The target was a putative pterin-4-alpha-carbinolamine dehydratase, and the binder a 120-residue nanobody. The site was a mostly helical surface that mixed small hydrophobic patches with polar and charged side chains.

Target sequence: MSAALISKDDLEVGLAQLPAWQSSGEPGVAAGASITRKVDAPSFLAGIGWVRRIAEVAEDADHHPDIDIRWRSLTFTLSTHSAGGLTRNDLDLAARIDEIVAG

Starting nanobody: QLQLQESGPGLVKPSETLSLTCTVSGGSSGFLGILDSWIRQPPGKGLEWIGHIFGSGSTQYNPSLKNRVTISVDTSKNQFSLKLSSVTAADTAVYYCARLLLLSPDGVSRGQGTLVTVSS

This is the structural model for those sequences.
Amino acid sequence: MSAALISKDDLEVGLAQLPAWQSSGEPGVAAGASITRKVDAPSFLAGIGWVRRIAEVAEDADHHPDIDIRWRSLTFTLSTHSAGGLTRNDLDLAARIDEIVAG
Amino acid sequence: QLQLQESGPGLVKPSETLSLTCTVSGGSSGFLGILDSWIRQPPGKGLEWIGHIFGSGSTQYNPSLKNRVTISVDTSKNQFSLKLSSVTAADTAVYYCARLLLLSPDGVSRGQGTLVTVSS
């Protein structure tokens, strides 16, 4: 099922729960927006381990982040291209990424 | 429908511990993950993240609160709680509990909020 753009109220409350993630758009605006988190792993192999687990969750959800790996610095970017911005799927996967990197 | 309700004292004395409980009722089952959060809004200001706890039990807290925060879960009562120690007038705010549910039509939910005043 394709997801719709998340409402202003849900986006604001959702992003308040994801303080490590930064939106590219104006506050409360899902259209045309993406969310990004940068995090340093304790080692290169630890970061690769995180990426492997995140990839498994992404495959199960059929929703995938852009992943940039610079040694042990990882940058995750989420958006729903088919909806043209942020949907619930973006926030859901962001929360799972946060859980995985937290331990 | 998923519903969240904050409960606890509305007035707390300076230097004491603010203690709130969020009771979660309703909603659907089969979630892949749960993120339970406490957020506050001081008078005339925006939302401030206090901390959260994942379904796994892992916690993260706002570093600006200088380790005064504890969030815990009682799964048998479908509740999660906030303790904020050593409060001052700066901790006066409307406190909200919120839940992010993965792969759920209820998605993002918060309670109605409860005003906690720290009298000095």
């Amino acid at each position: 099922m394709s997801a719709a753009l998340i409402s202003k109220d849900d986006l604001e409350v959702g992003l308040a729960q994801l303080p490590a993630w930064q939106s590219s758009g104006e506050p409360g605006v899902a259209a045309g927006a993406s969310i990004t988190r940068k995090v340093d792993a304790p080692s290169f192999l630890a970061g690769i381990g995180w990426v492997r687990r995140i990839a498994e969750v992404a495959e199960d959800a059929d929703h995938h982040p852009d992943i940039d790996i610079r040694w042990r610095s990882l940058t995750f970017t989420l958006s729903t291209h088919s909806a043209g911005g942020l949907t619930r799927n973006d926030l859901d996967l962001a929360a799972r990424i946060d859980e995985i990197v937290a331990g | 429908q998923l519903q969240l309700q904050e409960s606890g004292p509305g007035l707390v004395k300076p230097s004491e511990t603010l203690s709130l409980t969020c009771t979660v009722s309703g909603g659907s089952s089969g979630f892949l993950g749960i993120l339970d959060s406490w957020i506050r809004q001081p008078p005339g200001k925006g939302l401030e993240w206090i901390g959260h706890i994942f379904g796994s039990g892992s916690t993260q807290y706002n570093p600006s609160l200088k380790n005064r925060v504890t969030i815990s879960v009682d799964t048998s009562k479908n509740q999660f709680s906030l303790k904020l120690s050593s409060v001052t007038a700066a901790d006066t705010a409307v406190y909200y509990c919120a839940r992010l549910l993965l792969l759920s039509p209820d998605g993002v939910s918060r309670g109605q909020g409860t005003l906690v005043t720290v009298s000095s």

Numbering runs sequentially along each chain and follows no antibody scheme. All structures and binding outcomes here were computed predictions, with nothing measured. Each mutation was made on the current lead, initially the starting nanobody, and compared with it.

## Round 1: position 100

L to E at position 100, in CDR3, was predicted to bind far more weakly. The leucine had rested against the target's L18 and L91, whereas the glutamate variant could not be placed reliably. A carboxylate was probably too costly to bury in that hydrophobic patch.

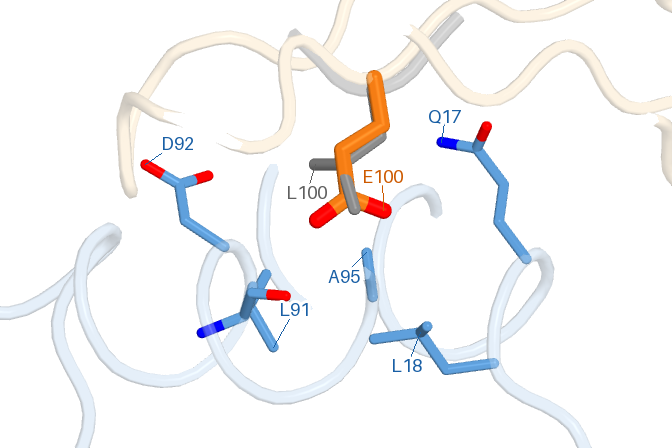
L to E at position 100, laid onto the earlier pose near target L18 and L91, with the old side chain gray, the new one orange and target residues blue. These views use one predicted model apiece and draw its polar contacts as dashes; a bond that most other predictions lack is treated as absent in the text.

## Round 2: position 54

Computed binding went down with F to L at position 54, in CDR2. The ring had lain against the target's D98 and E99, and with leucine no dependable binding arrangement emerged. A broad, flat side chain may cover those residues' carbon atoms better.

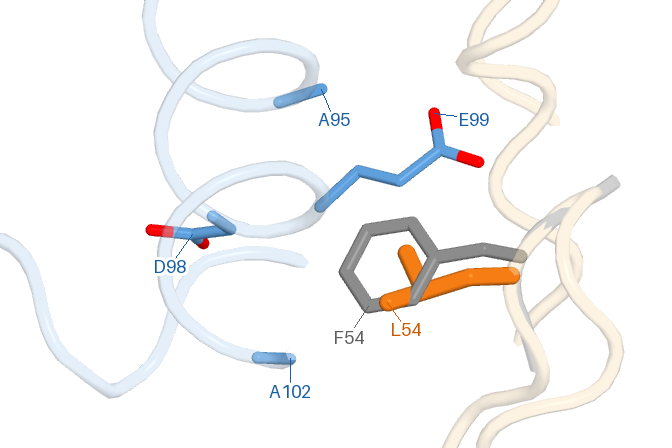
F to L at position 54, beside target D98 and E99.

## Round 3: position 32

L to I at position 32 left predicted binding essentially unchanged. Neither side chain at this CDR1 position made lasting contact with the target, and the starting nanobody remained the current lead.

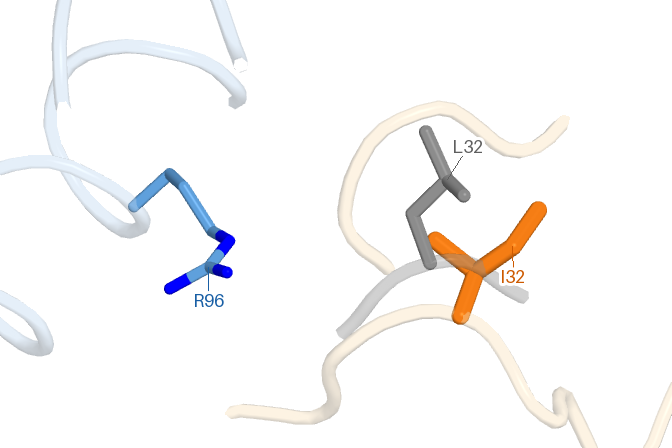
L to I at position 32, with target R96.

## Round 4: position 103

L to Y at position 103, in CDR3, came out ahead in the prediction and became the current lead. Leucine's backbone had hydrogen-bonded to target D92, which tyrosine only grazed. Meanwhile, the binder's I34 met target D92 and A95, and its L102 lost target R96. These mixed changes did not clearly explain the gain.

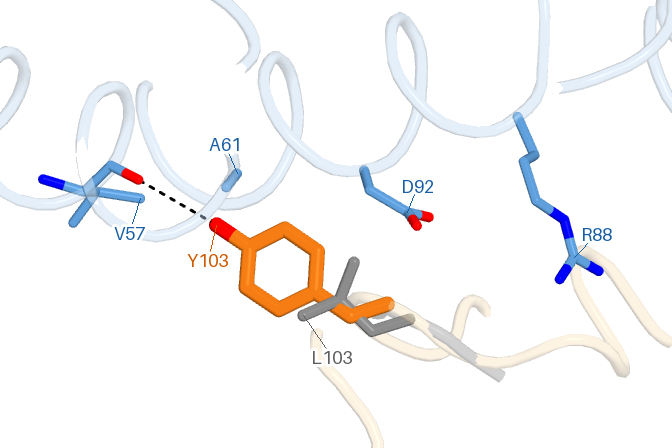
L to Y at position 103, near target V57, A61, R88 and D92.

## Round 5: position 32

Tried again with Y103 in place, L to I at position 32 made no appreciable difference to computed binding and was not kept. The binder's L102 regained contact with target R96, but neither residue at position 32 engaged the target steadily.

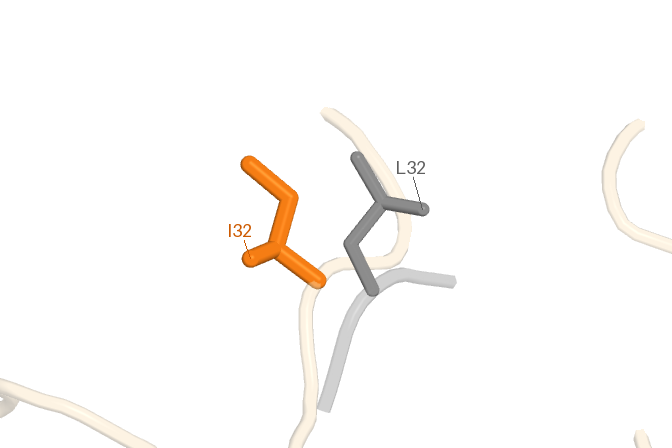
L to I at position 32, with no target residue near enough to draw.

## Round 6: position 58

The modelled interface improved greatly with S to I at position 58, which was carried forward. Serine at this CDR2 position had no stable partner, while isoleucine reached target A102, plausibly adding hydrophobic contact at the site's edge. Elsewhere, binder L102 returned to target R96, and binder I34 left target D92 and A95.

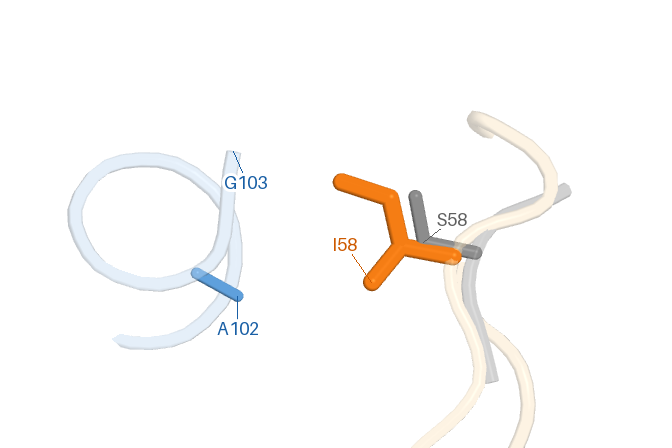
S to I at position 58, beside target A102 and G103.

## Round 7: position 60

Q to Y at position 60, also in CDR2, was expected to reduce affinity sharply and was dropped. Glutamine had just brushed target A102, and tyrosine held no consistent contact. So small a change in contacts did not account for so large a penalty.

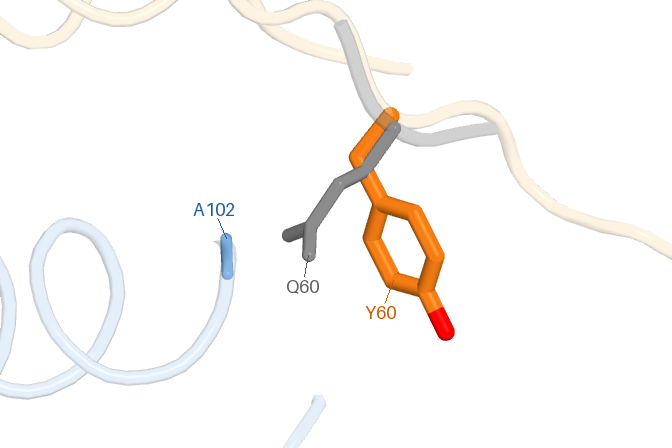
Q to Y at position 60, with target A102.

## Round 8: position 98

With A to I at position 98, the design fell behind in the prediction. This alanine at the base of CDR3 had sat against target Q17. Isoleucine kept that contact and added target V13, but binder L47 lost target E12. The extra bulk may have disturbed a close fit.

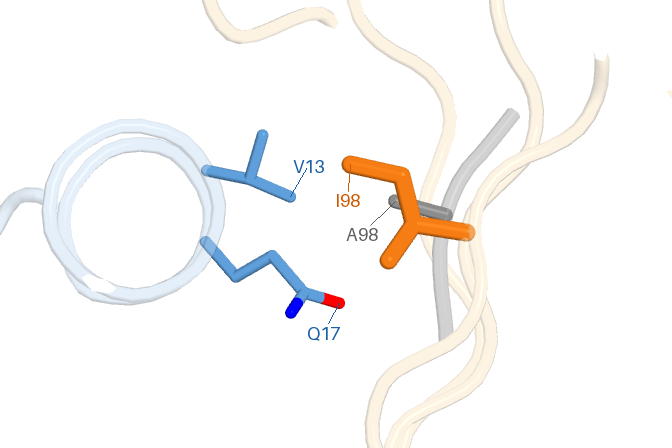
A to I at position 98, next to target V13 and Q17.

## Round 9: position 100

L to D at position 100 sent computed binding down steeply. In the current lead, leucine touched target L91, but with aspartate the complex had no trustworthy placement. As with glutamate, the likely problem was an acid facing a hydrophobic patch, perhaps aggravated by the target's nearby D92.

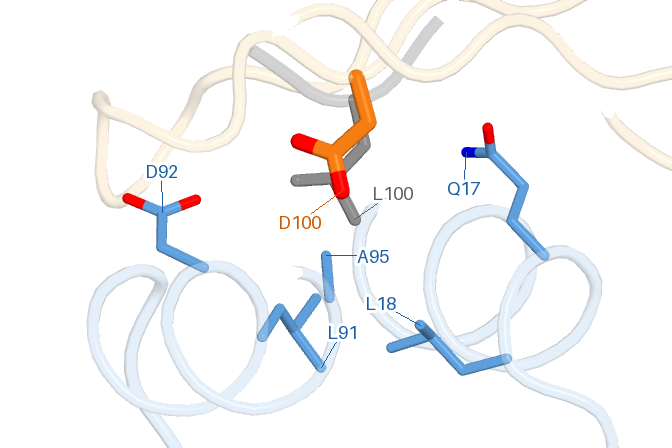
L to D at position 100, laid onto the earlier pose near target L18, L91 and D92.

## Round 10: position 35

L to Y at position 35, in CDR1, was predicted to bind more weakly. Leucine had leaned on target Q17. Tyrosine hydrogen-bonded to that residue's backbone and reached target L18 and A95, while the binder's F54, I58 and L100 also gained contacts. The richer contacts left the decline unexplained, although fitting in the larger ring may have carried a cost.

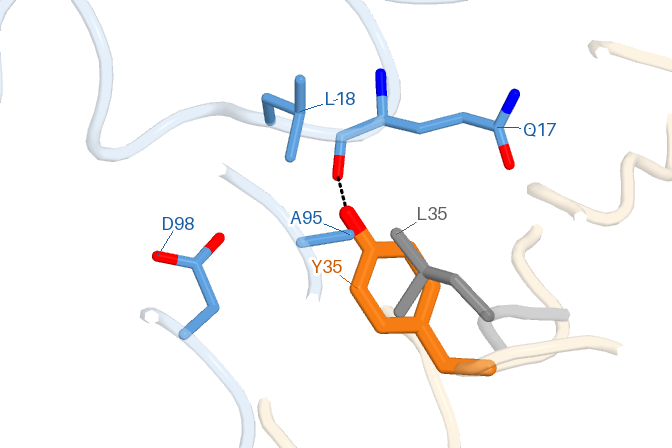
L to Y at position 35, among target Q17, L18, A95 and D98.

## Round 11: position 35

The modelled interface deteriorated badly with L to D at position 35, so leucine stayed. Its contact with target Q17 gave way to glancing touches on Q17 and A95, and binder L47 lost target E12. Aspartate presumably gave up surrounding water without finding a compensating partner.

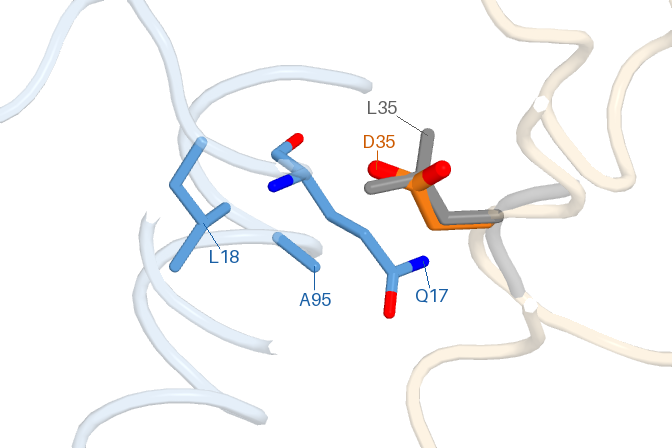
L to D at position 35, near target Q17, L18 and A95.

## Round 12: position 33

G to I at position 33, in CDR1, was predicted to bind much more tightly and joined the current lead. Glycine had made no lasting contact, whereas isoleucine settled against target R96, whose long side chain offers nonpolar surface despite its charge.

Hydrogen bonds also appeared from binder Y103 to target R96 and from the binder's L100 backbone to target Q17, and binder Q60 closed in on target A102. In exchange, binder L47 lost target E12 and A16, and Y103 lost target A61. The benefit may therefore have come partly from a shift in the whole interface.

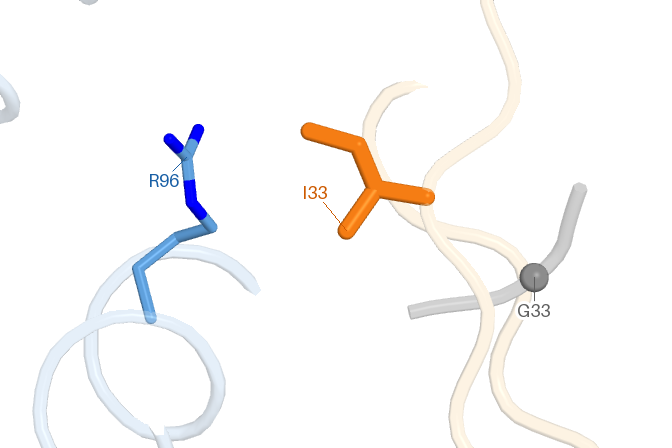
G to I at position 33, beside target R96.

## Round 13: position 102

L to H at position 102, in CDR3, finished far behind in the prediction. Leucine had spanned target D92, A95 and R96, but histidine only skimmed R96. The binder's I34 moved onto those residues, while its I33 contact and Y103 hydrogen bond with R96 disappeared, as did its L100 bond to target Q17. A rigid, polar ring apparently could not replace leucine along this helix.

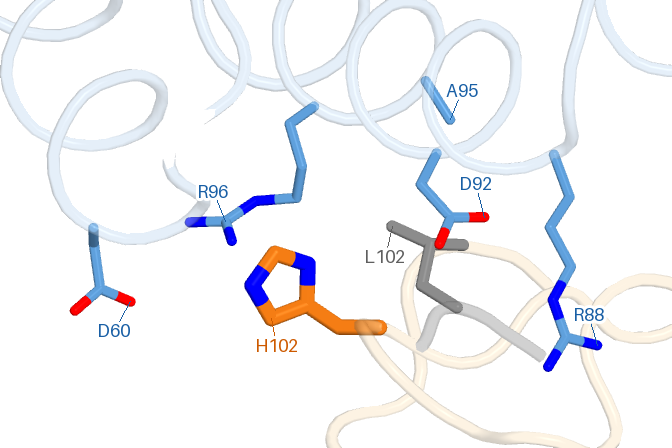
L to H at position 102, near target D92, A95 and R96.

## Round 14: position 37

Computed binding dropped heavily with S to V at position 37. The CDR1 serine had hydrogen-bonded to target Q17, and valine, lacking a hydroxyl, could only rest against it. Bonds to Q17 from binder H52 and L100 vanished too, suggesting that serine supported a wider polar network. New contacts from binder I34 and L35 did not compensate.

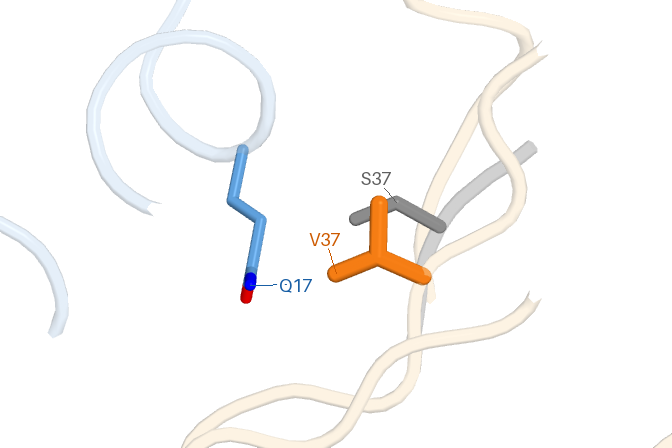
S to V at position 37, next to target Q17.

## Round 15: position 98

A to T at position 98 was expected to reduce affinity. Threonine kept alanine's contact with target Q17, added a hydrogen bond to it and reached target V13. However, the binder's L100 lost its own bond to Q17, and its I33 and Q60 lost target R96 and A102, respectively. As with isoleucine, a branched side chain seemed to shift the fit.

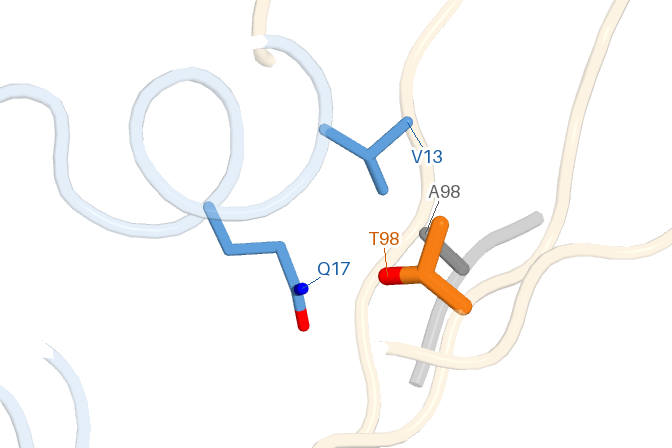
A to T at position 98, beside target V13 and Q17.

## Round 16: position 104

S to R at position 104 came out about level in the prediction and was not adopted. Both residues hydrogen-bonded to target R88 through the CDR3 backbone, which probably explains why the side chain mattered little.

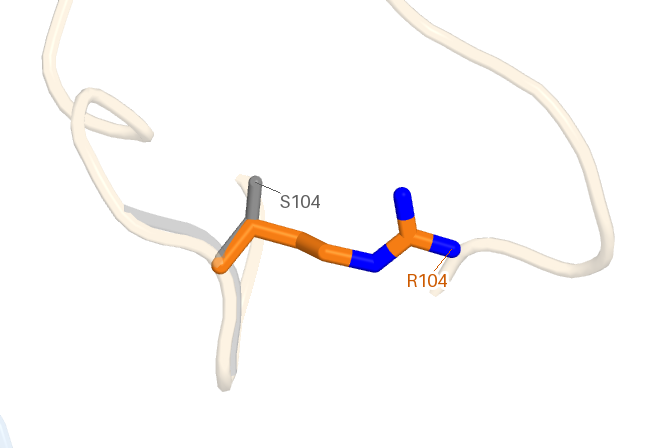
S to R at position 104, with no target residue within drawing range.

## Round 17: position 103

Y to F at position 103 weakened predicted binding. Phenylalanine preserved the backbone bond to target D92 but lost the close packing there and the hydrogen bond to target R96. Among other shifts, binder I33 came off R96 and binder L102 off target A95. Only the hydroxyl had been removed, so it likely helped organize this region.

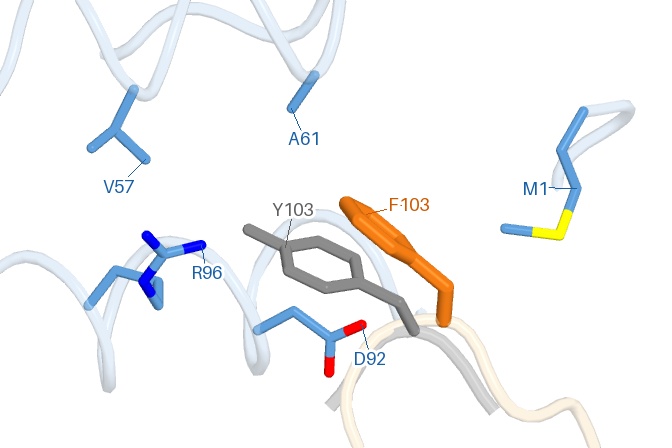
Y to F at position 103, near target A61, D92 and R96.

## Round 18: position 100

The modelled interface deteriorated with L to R at position 100, leaving the current lead in place. Leucine's backbone bond to target Q17 was replaced by contact with target L91 and a salt bridge to target D92. Arginine also approached the target's positively charged R88, and binder H52 and Y103 lost hydrogen bonds to target Q17 and R96, respectively. Repulsion and rearrangement plausibly outweighed the salt bridge.

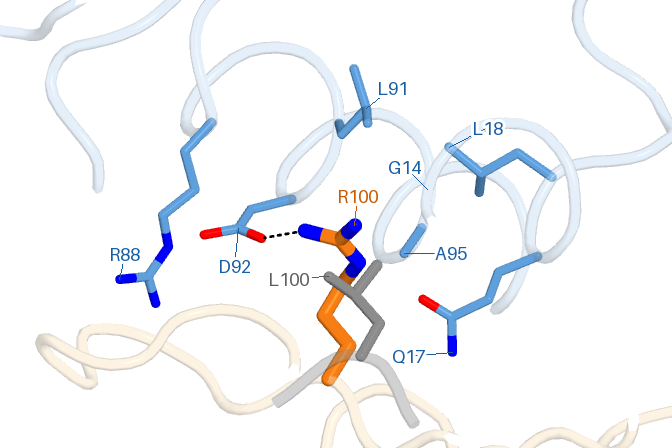
L to R at position 100, among target Q17, R88, L91 and D92.

## The best design and what the predictions favored

The best design was that of round 12, combining L to Y at position 103, S to I at position 58 and G to I at position 33. It had a confidently modelled interface and was predicted to bind far more tightly than the start.

Final nanobody: QLQLQESGPGLVKPSETLSLTCTVSGGSSGFLIILDSWIRQPPGKGLEWIGHIFGSGITQYNPSLKNRVTISVDTSKNQFSLKLSSVTAADTAVYYCARLLLYSPDGVSRGQGTLVTVSS

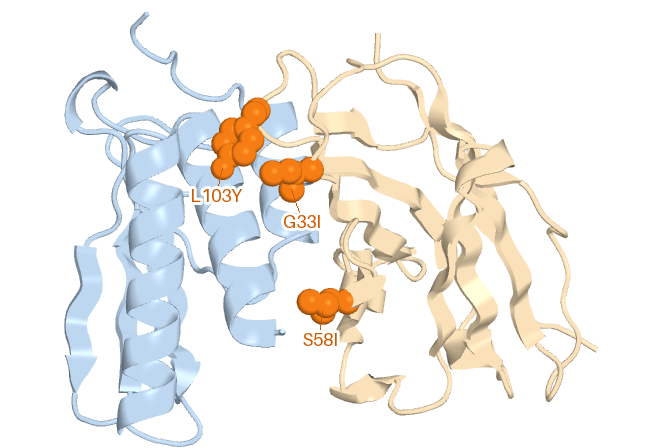
The final complex, with the target pale blue, the binder pale orange and the side chains changed from the start as orange spheres.

The predictions favored a binder that surrounded target Q17 with hydrogen bonds, from S37, H52 and the L100 backbone, and fitted a small alanine at 98 and leucine at 35 beside it. Around target D92, A95 and R96, they favored aliphatic side chains at binder positions 33 and 102, with tyrosine's hydroxyl at 103. In CDR2, an aromatic ring at 54, glutamine at 60 and isoleucine at 58 were preferred, although I58's contact with target A102 was no longer evident in the final model. Binder positions 32 and 104 tolerated the mutations tried.

The changes to avoid were charge at binder position 100, especially negative charge, aspartate or tyrosine at 35, tyrosine at 60, histidine at 102, branching at 98, and loss of the hydroxyl at 37 or 103. Larger side chains around target Q17 added contacts yet lowered computed binding, while the biggest predicted gains came from placing isoleucine where a small residue had made no steady contact.